Biochemist: A tyrosine on a loop of the target, the phage head-tail adapter protein from [Ruminococcus] lactaris, lies against two helices of a 72-residue minibinder.

The target sequence is MSINRDMKECRLIKEVFTRTTSGVQRRDRKVSGTIQAAIYKKNESKMYGSEVYLQATHTGVTRSRNIKAGDQLESDGVIYLIEDCNPDSRLTNLILKVIENG

The binder starts as SPEEREDLRAFFSFSFPKLFPRATRAAMREFGVSLAELADAATQGWFEGSSTEMGDVFNRAVEILRRKRAAQ

Structure prediction before any mutation:
Amino acid sequence: MSINRDMKECRLIKEVFTRTTSGVQRRDRKVSGTIQAAIYKKNESKMYGSEVYLQATHTGVTRSRNIKAGDQLESDGVIYLIEDCNPDSRLTNLILKVIENG
Amino acid sequence: SPEEREDLRAFFSFSFPKLFPRATRAAMREFGVSLAELADAATQGWFEGSSTEMGDVFNRAVEILRRKRAAQ
């Protein structure tokens, strides 16, 4: 198994702030581009000694540094919210929550 | 490769406490290991197994720690 082999193209979705004609600031989400990321299921079924904790559903890694908590990834029709990320290692590590299934 | 193993150690050190906070503490307590040592076991389990699902990788890491304890 290899992280590099598991990398796939994901659409990166970022918040942008726009103003309405009345001057009200609006928060929209727009596709900012694509990144390469490997995304893995949590799958806590039959976990060693654990209780089920359901907030995060997936985890991932990417080479992209243009990513932060609150951004979203789309892959194969599934949208993941980035709950947390760690850019301090050679790859950026991600905690993800599915927010839309296809 | 040595680089891929380091990437995996960092990955499991970050992900396990956030995905499985109670299981991570329980495994560290049962086996007397640090988070880094648990992540090393998970890295070994990653290459030994076929599943990339994190619960399966975690369970394999636990089995590796059991084997090491049994060998002592």
């Amino acid at each position: 198994m290899s992280i590099n082999r598991d990398m796939k193209e994901c659409r990166l979705i970022k918040e942008v702030f726009t103003r309405t004609t009345s001057g009200v600031q609006r928060r929209d989400r727009k596709v900012s581009g694509t990144i390469q990321a490997a995304i893995y299921k949590k799958n806590e079924s039959k976990m060693y000694g654990s209780e089920v904790y359901l907030q995060a559903t997936h985890t991932g890694v990417t080479r992209s540094r243009n990513i932060k908590a609150g951004d979203q990834l789309e892959s194969d029709g599934v949208i993941y919210l980035i709950e947390d990320c760690n850019p301090d290692s050679r790859l950026t590590n991600l905690i993800l929550k599915v927010i839309e299934n296809g | 490769s040595p680089e891929e193993r380091e990437d995996l150690r960092a990955f499991f050190s970050f992900s396990f406490p956030k995905l499985f906070p109670r299981a991570t503490r329980a495994a560290m307590r049962e086996f007397g290991v640090s988070l880094a040592e648990l992540a090393d076991a998970a890295t070994q389990g990653w290459f030994e197994g076929s599943s990339t699902e994190m619960g399966d990788v975690f369970n394999r890491a636990v089995e590796i720690l059991r084997r090491k304890r049994a060998a002592q």

What kind of evidence do we have about its mutations?

Structural biologist: Every structure and outcome here is computed, and none rests on a binding measurement. Each round mutates the incumbent, the best design so far, and is compared with it.

Biochemist: The first round makes W46→F in the binder's helix 3 and M54→T in helix 4. What happens?

Structural biologist: The pair is predicted to impair binding. F46 keeps the tryptophan's contacts with target M1 and Y40 and adds S2. T54 hydrogen-bonds to target T59 but gives up methionine's packing against Y40, K42 and T59, and backbone bonding to K42 disappears. I suspect the short, branched threonine, though neither mutation is tested alone.

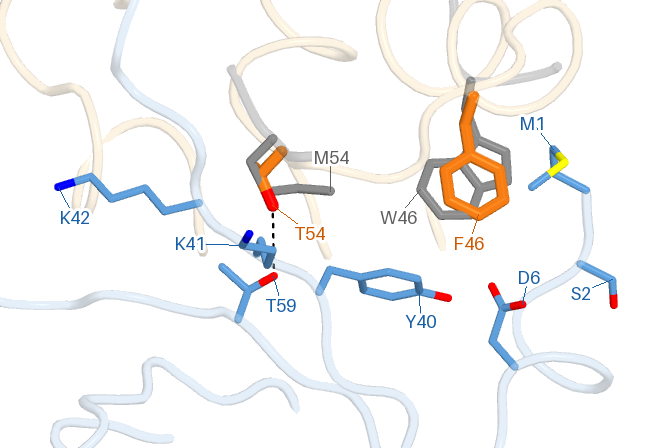
W46→F and M54→T near target M1, Y40, K42 and T59, with old side chains gray, new ones orange and target residues blue. The close-ups each come from a single predicted structure, whose polar contacts are dashed; the text goes by what most predictions agree on, which may be fewer bonds.

Biochemist: What about F14→N in helix 1 with R22→Q in helix 2?

Structural biologist: Predicted binding is about the same, so the incumbent stays. F14 spreads across target strand residues D84 to N86 and N93 to I95, whereas N14 reaches only N86 and N93. Q22 trades a salt bridge with target E51 for contact with V52. The contacts don't explain why these losses are tolerated.

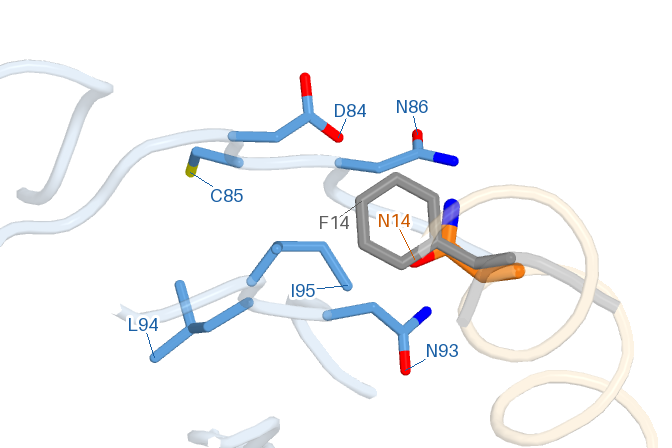
F14→N beside target D84, N86, N93 and I95.

Biochemist: And E3→Q with K18→I, both in helix 1?

Structural biologist: They leave predicted binding essentially unchanged. Q3 rests against target R90, which the glutamate only grazes. I18 still meets target I95 but has no charge to pair with D84. A gain might be offsetting a loss.

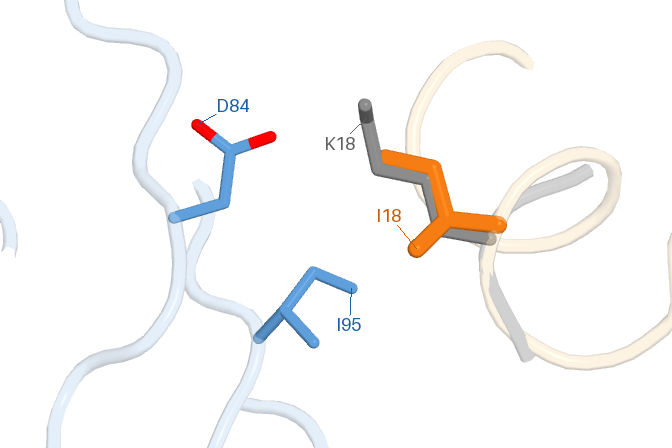
K18→I with target D84 and I95.

Biochemist: How do D7→E and F14→Y fare, on that same helix?

Structural biologist: Together they are predicted to impair binding. E7 touches target R90 and L91 but lacks aspartate's salt bridge to R90. Y14 keeps much of the ring's packing and hydrogen-bonds to target D84. New hydrogen bonds evidently don't guarantee a gain, though either mutation could be responsible.

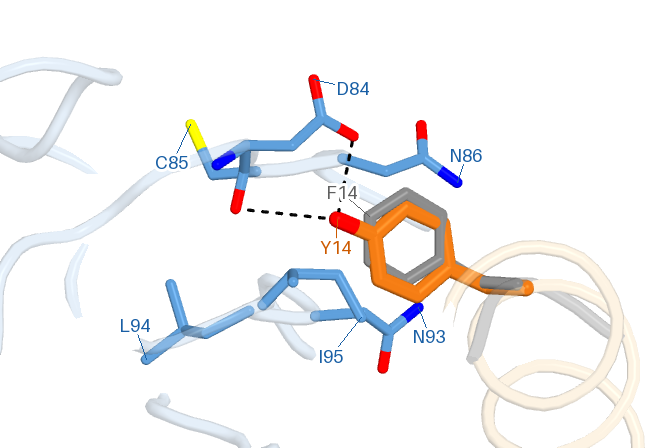
F14→Y among target D84, C85, N86, N93 and I95.

Biochemist: What does L19→V do at the end of helix 1?

Structural biologist: It makes no real difference to predicted binding. Valine preserves the backbone hydrogen bond to target K42 and the packing against K42 and I95. It falls short of target T59, which suggests that this contact of the leucine is dispensable.

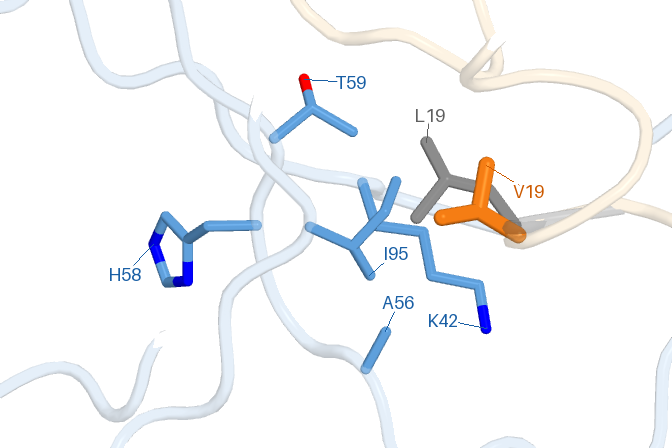
L19→V near target K42, T59 and I95.

Biochemist: Suppose F14→S comes with F47→L in helix 3?

Structural biologist: That combination is predicted to impair binding. S14 hydrogen-bonds to target N86 and touches N93, leaving most of the ring's patch uncovered, and binder F11 and E4 lose contacts too. Either residue at binder position 47 only brushes target M1. Lost packing may matter, but the asparagine design tolerates something similar, so removing the ring isn't the whole explanation.

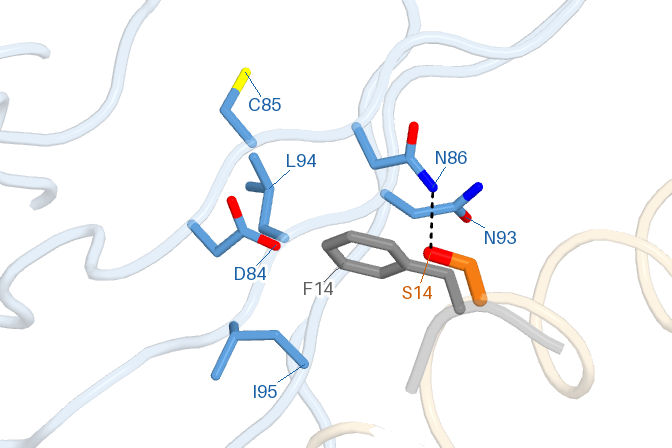
F14→S facing target D84, N86, N93 and I95.

Biochemist: What of S50→N and T52→R, in the binder loop before helix 4?

Structural biologist: Predicted binding holds level. R52 keeps contact with target M1 and Y40 and adds a salt bridge to D6, while binder residues 46 and 50 lose touch with M1. An exposed charge pair may gain little because water competes for both partners.

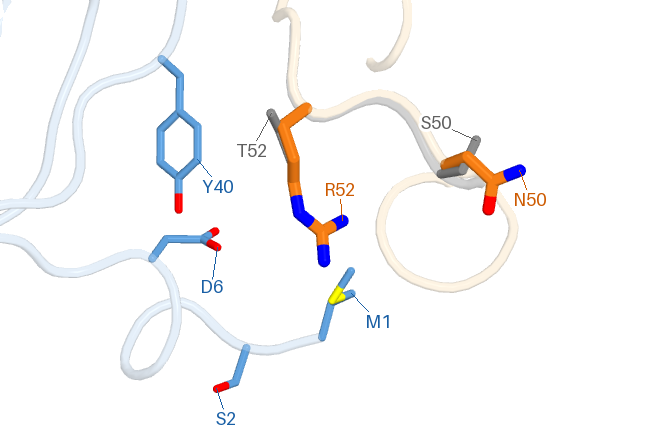
S50→N and T52→R by target M1, D6 and Y40.

Biochemist: And K18→L by itself?

Structural biologist: This mutation is predicted to impair binding. Leucine retains target I95 but loses the packing and salt bridge with D84, which suggests the lysine's charge is useful. Isoleucine loses that bridge without a net cost, however, so its shape or the accompanying E3→Q may compensate.

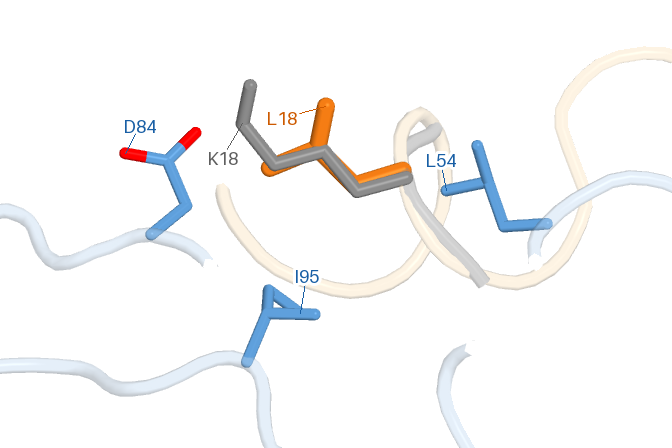
K18→L alongside target L54, D84 and I95.

Biochemist: How about F20→V, in the loop after helix 1?

Structural biologist: The prediction is a draw with the incumbent. Valine keeps target K42 and M47 and exchanges E44 for E51, while binder A26 picks up target Y48. The neighborhood appears able to adjust to a smaller hydrophobic side chain.

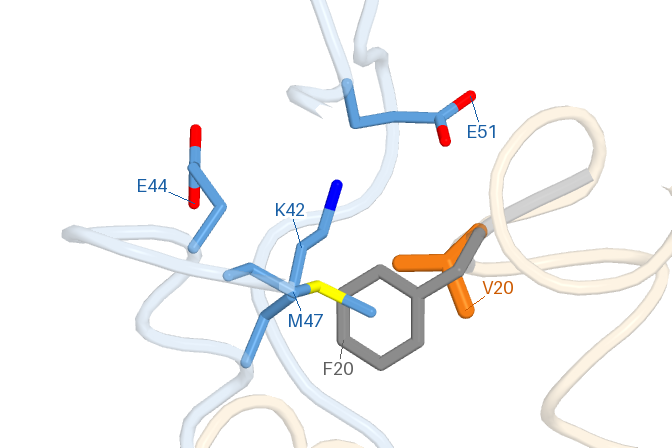
F20→V amid target K42, E44, M47 and E51.

Biochemist: What comes of R22→K with T52→Y?

Structural biologist: These two are predicted to impair binding. K22 touches target E51 and makes a backbone hydrogen bond with it, but the salt bridge is gone. Y52 lies against target Y40, while both it and binder W46 lose target M1. Uncovering that methionine could be costly, but the mutations aren't separated.

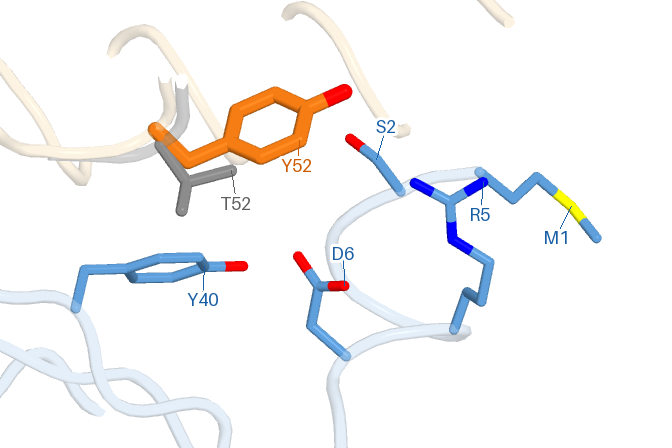
T52→Y near target M1, D6 and Y40.

Biochemist: What if the only mutation is D7→L?

Structural biologist: Leucine there is predicted to impair binding. It sits against target R90 and L91 but cannot form a salt bridge with the arginine. I infer that hydrophobic contact is a poor substitute for charge pairing at this target loop.

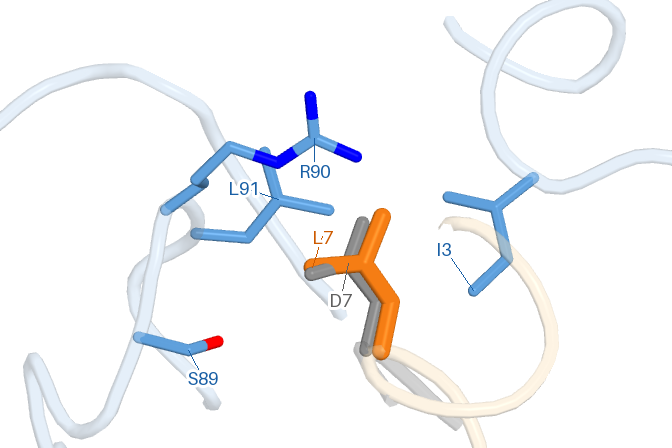
D7→L beside target S89, R90 and L91.

Biochemist: And A10→Q, a turn along helix 1?

Structural biologist: It is neutral for predicted binding. Alanine hardly reaches the target, whereas glutamine meets target S89 and hydrogen-bonds to the backbone of R90. Ordering a flexible polar side chain may cost as much as it earns. The starting design remains the incumbent.

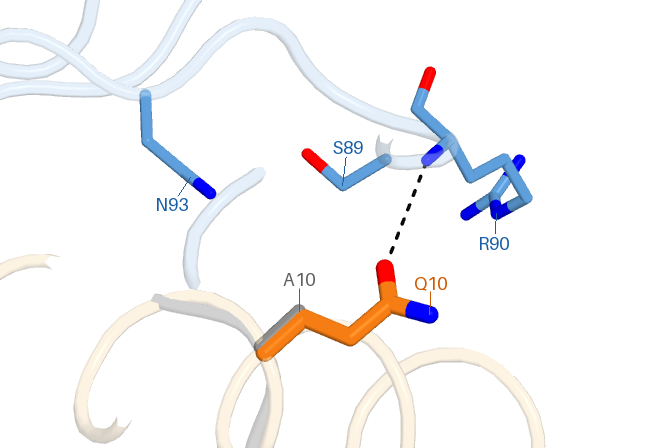
A10→Q with target S89, R90 and N93.

Biochemist: How does F11→M in helix 1 do with T52→P?

Structural biologist: The pair is predicted to improve binding, and both mutations enter the incumbent. M11 keeps target Y40 and V61 while giving up the ring's contacts with T59, G60 and N93. P52 meets target M1 and Y40, as threonine does. Binder E6 and D7 gain packing against target R90, and binder D56 hydrogen-bonds to target N43. Flexible methionine may let the helix settle, or proline may steady the loop, but neither can claim the credit alone.

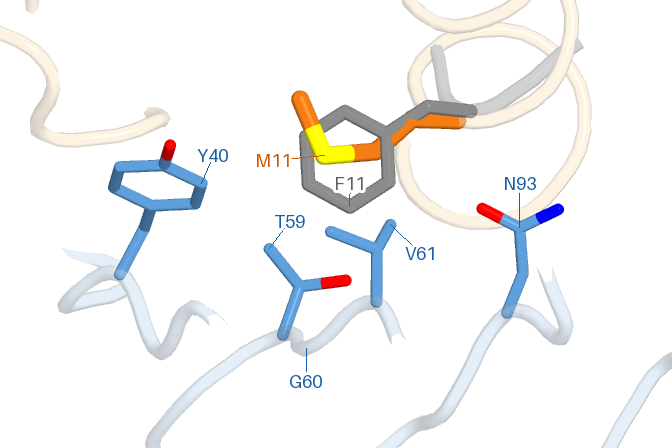
F11→M facing target Y40, T59, V61 and N93.

Biochemist: From that incumbent, what does L8→M do in helix 1?

Structural biologist: It is predicted to impair binding. Both side chains rest on target I3, but the new contacts from binder E6 to target R90 and from binder D56 to target N43 vanish. Branched leucine may position the helix better, although the local contact doesn't show why.

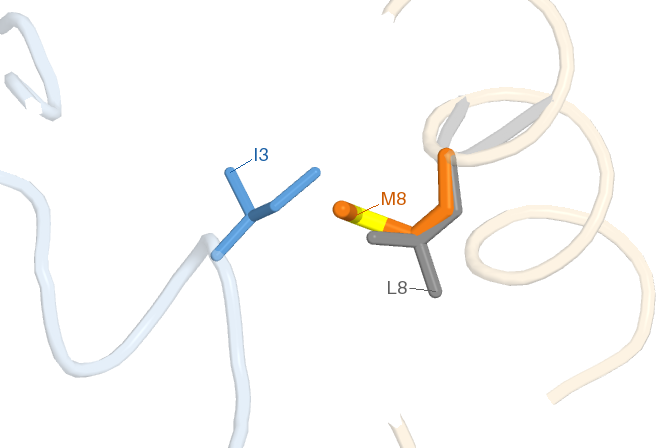
L8→M next to target I3.

Biochemist: What about A23→S in helix 2, together with F47→L?

Structural biologist: This round is predicted to improve binding, so both are carried forward. In the incumbent, A23 simply leans on target Y48. Serine brings a hydroxyl to this loop, and the residue now hydrogen-bonds to target E51 and the backbone of Y48. Binder position 47 has no persistent target contact before or after, so serine is the likelier cause, though leucine could act through the binder's fold.

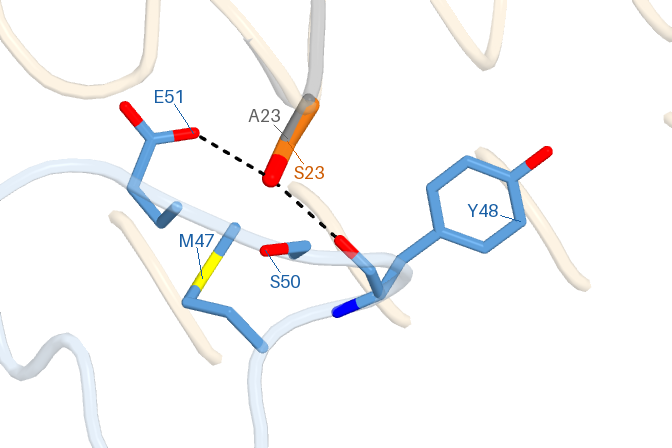
A23→S by target M47, Y48, S50 and E51.

Biochemist: And P52→G in the binder loop?

Structural biologist: Predicted binding scarcely moves, and proline stays. Glycine only skims target M1, Y40 and K41, and binder D56 loses its bond to target N43, while binder A26 gains target Y48. Proline's rigidity and packing therefore seem unnecessary in this background.

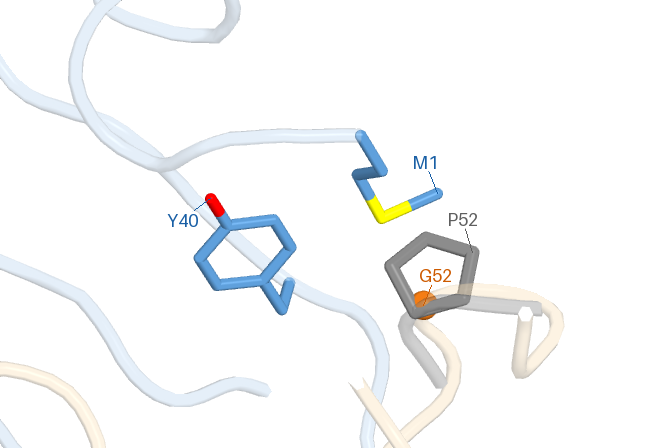
P52→G near target M1 and Y40.

Biochemist: What happens when D7→E accompanies P52→G?

Structural biologist: The combination is predicted to impair binding. Glycine alone is neutral, which points to D7→E, at least in its company. Yet E7 keeps the salt bridge to target R90 and the packing against R90 and L91. Those contacts don't explain the result; perhaps the extra methylene makes their geometry less favorable.

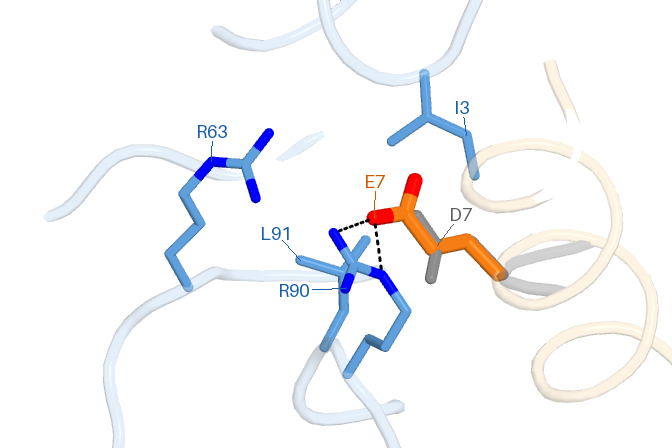
D7→E among target I3, R63, R90 and L91.

Biochemist: How does A27→G in helix 2 turn out?

Structural biologist: It is predicted to improve binding and joins the incumbent. Without the methyl group, residue 27 has little contact with target Y48, but binder A26 and E30 now pack against that tyrosine, and binder P21 reaches target E51. Some contacts go, including the bond from binder S23 to the Y48 backbone. Glycine usually destabilizes a helix, so I infer that the extra room lets the target loop sit better.

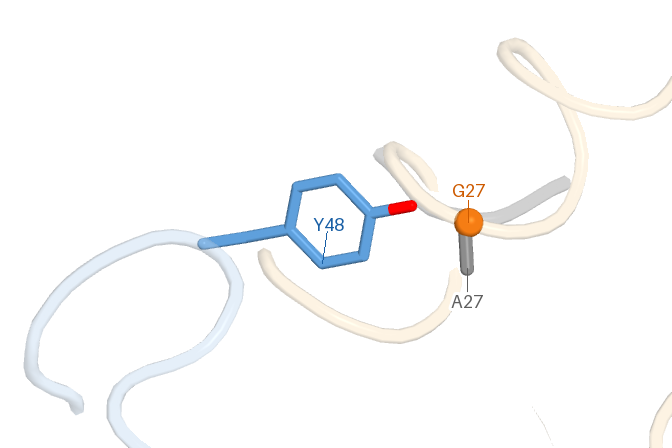
A27→G beside target Y48.

Biochemist: Which design is best overall?

Structural biologist: The one carrying F11→M, A23→S, A27→G, F47→L and T52→P. It is predicted to bind far better than the start, and its interface is modelled with confidence.

Its sequence is SPEEREDLRAMFSFSFPKLFPRSTRAGMREFGVSLAELADAATQGWLEGSSPEMGDVFNRAVEILRRKRAAQ

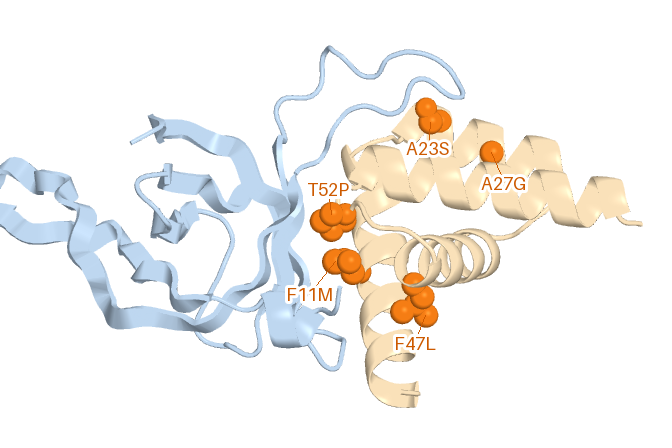
The whole final complex, with the target pale blue, the binder pale orange and side chains that differ from the start as orange spheres.

Biochemist: So what does this target want from a binder?

Structural biologist: Along binder helix 1, the predictions favor aspartate at 7 against target R90, leucine at 8 on target I3, and lysine at 18 beside target D84. Binder M11, favored together with P52, covers target Y40 and V61. Binder F14 spans the strands around target N86 and N93, although asparagine is tolerated in one pairing.

At the target loop bearing Y48 and E51, they favor small residues on binder helix 2: glycine at 27 and probably serine at 23. Binder M54 seems worth keeping for its packing on target Y40 and T59 and its backbone bonds to K41 and K42. Binder positions 19 and 20 each accept valine, and 52 accepts glycine.

In the binder, the predictions argue against leucine or glutamate at 7, methionine at 8 and leucine at 18. With less certainty, because they appear only in pairs, they also disfavor serine or tyrosine at 14, tyrosine at 52 and threonine at 54.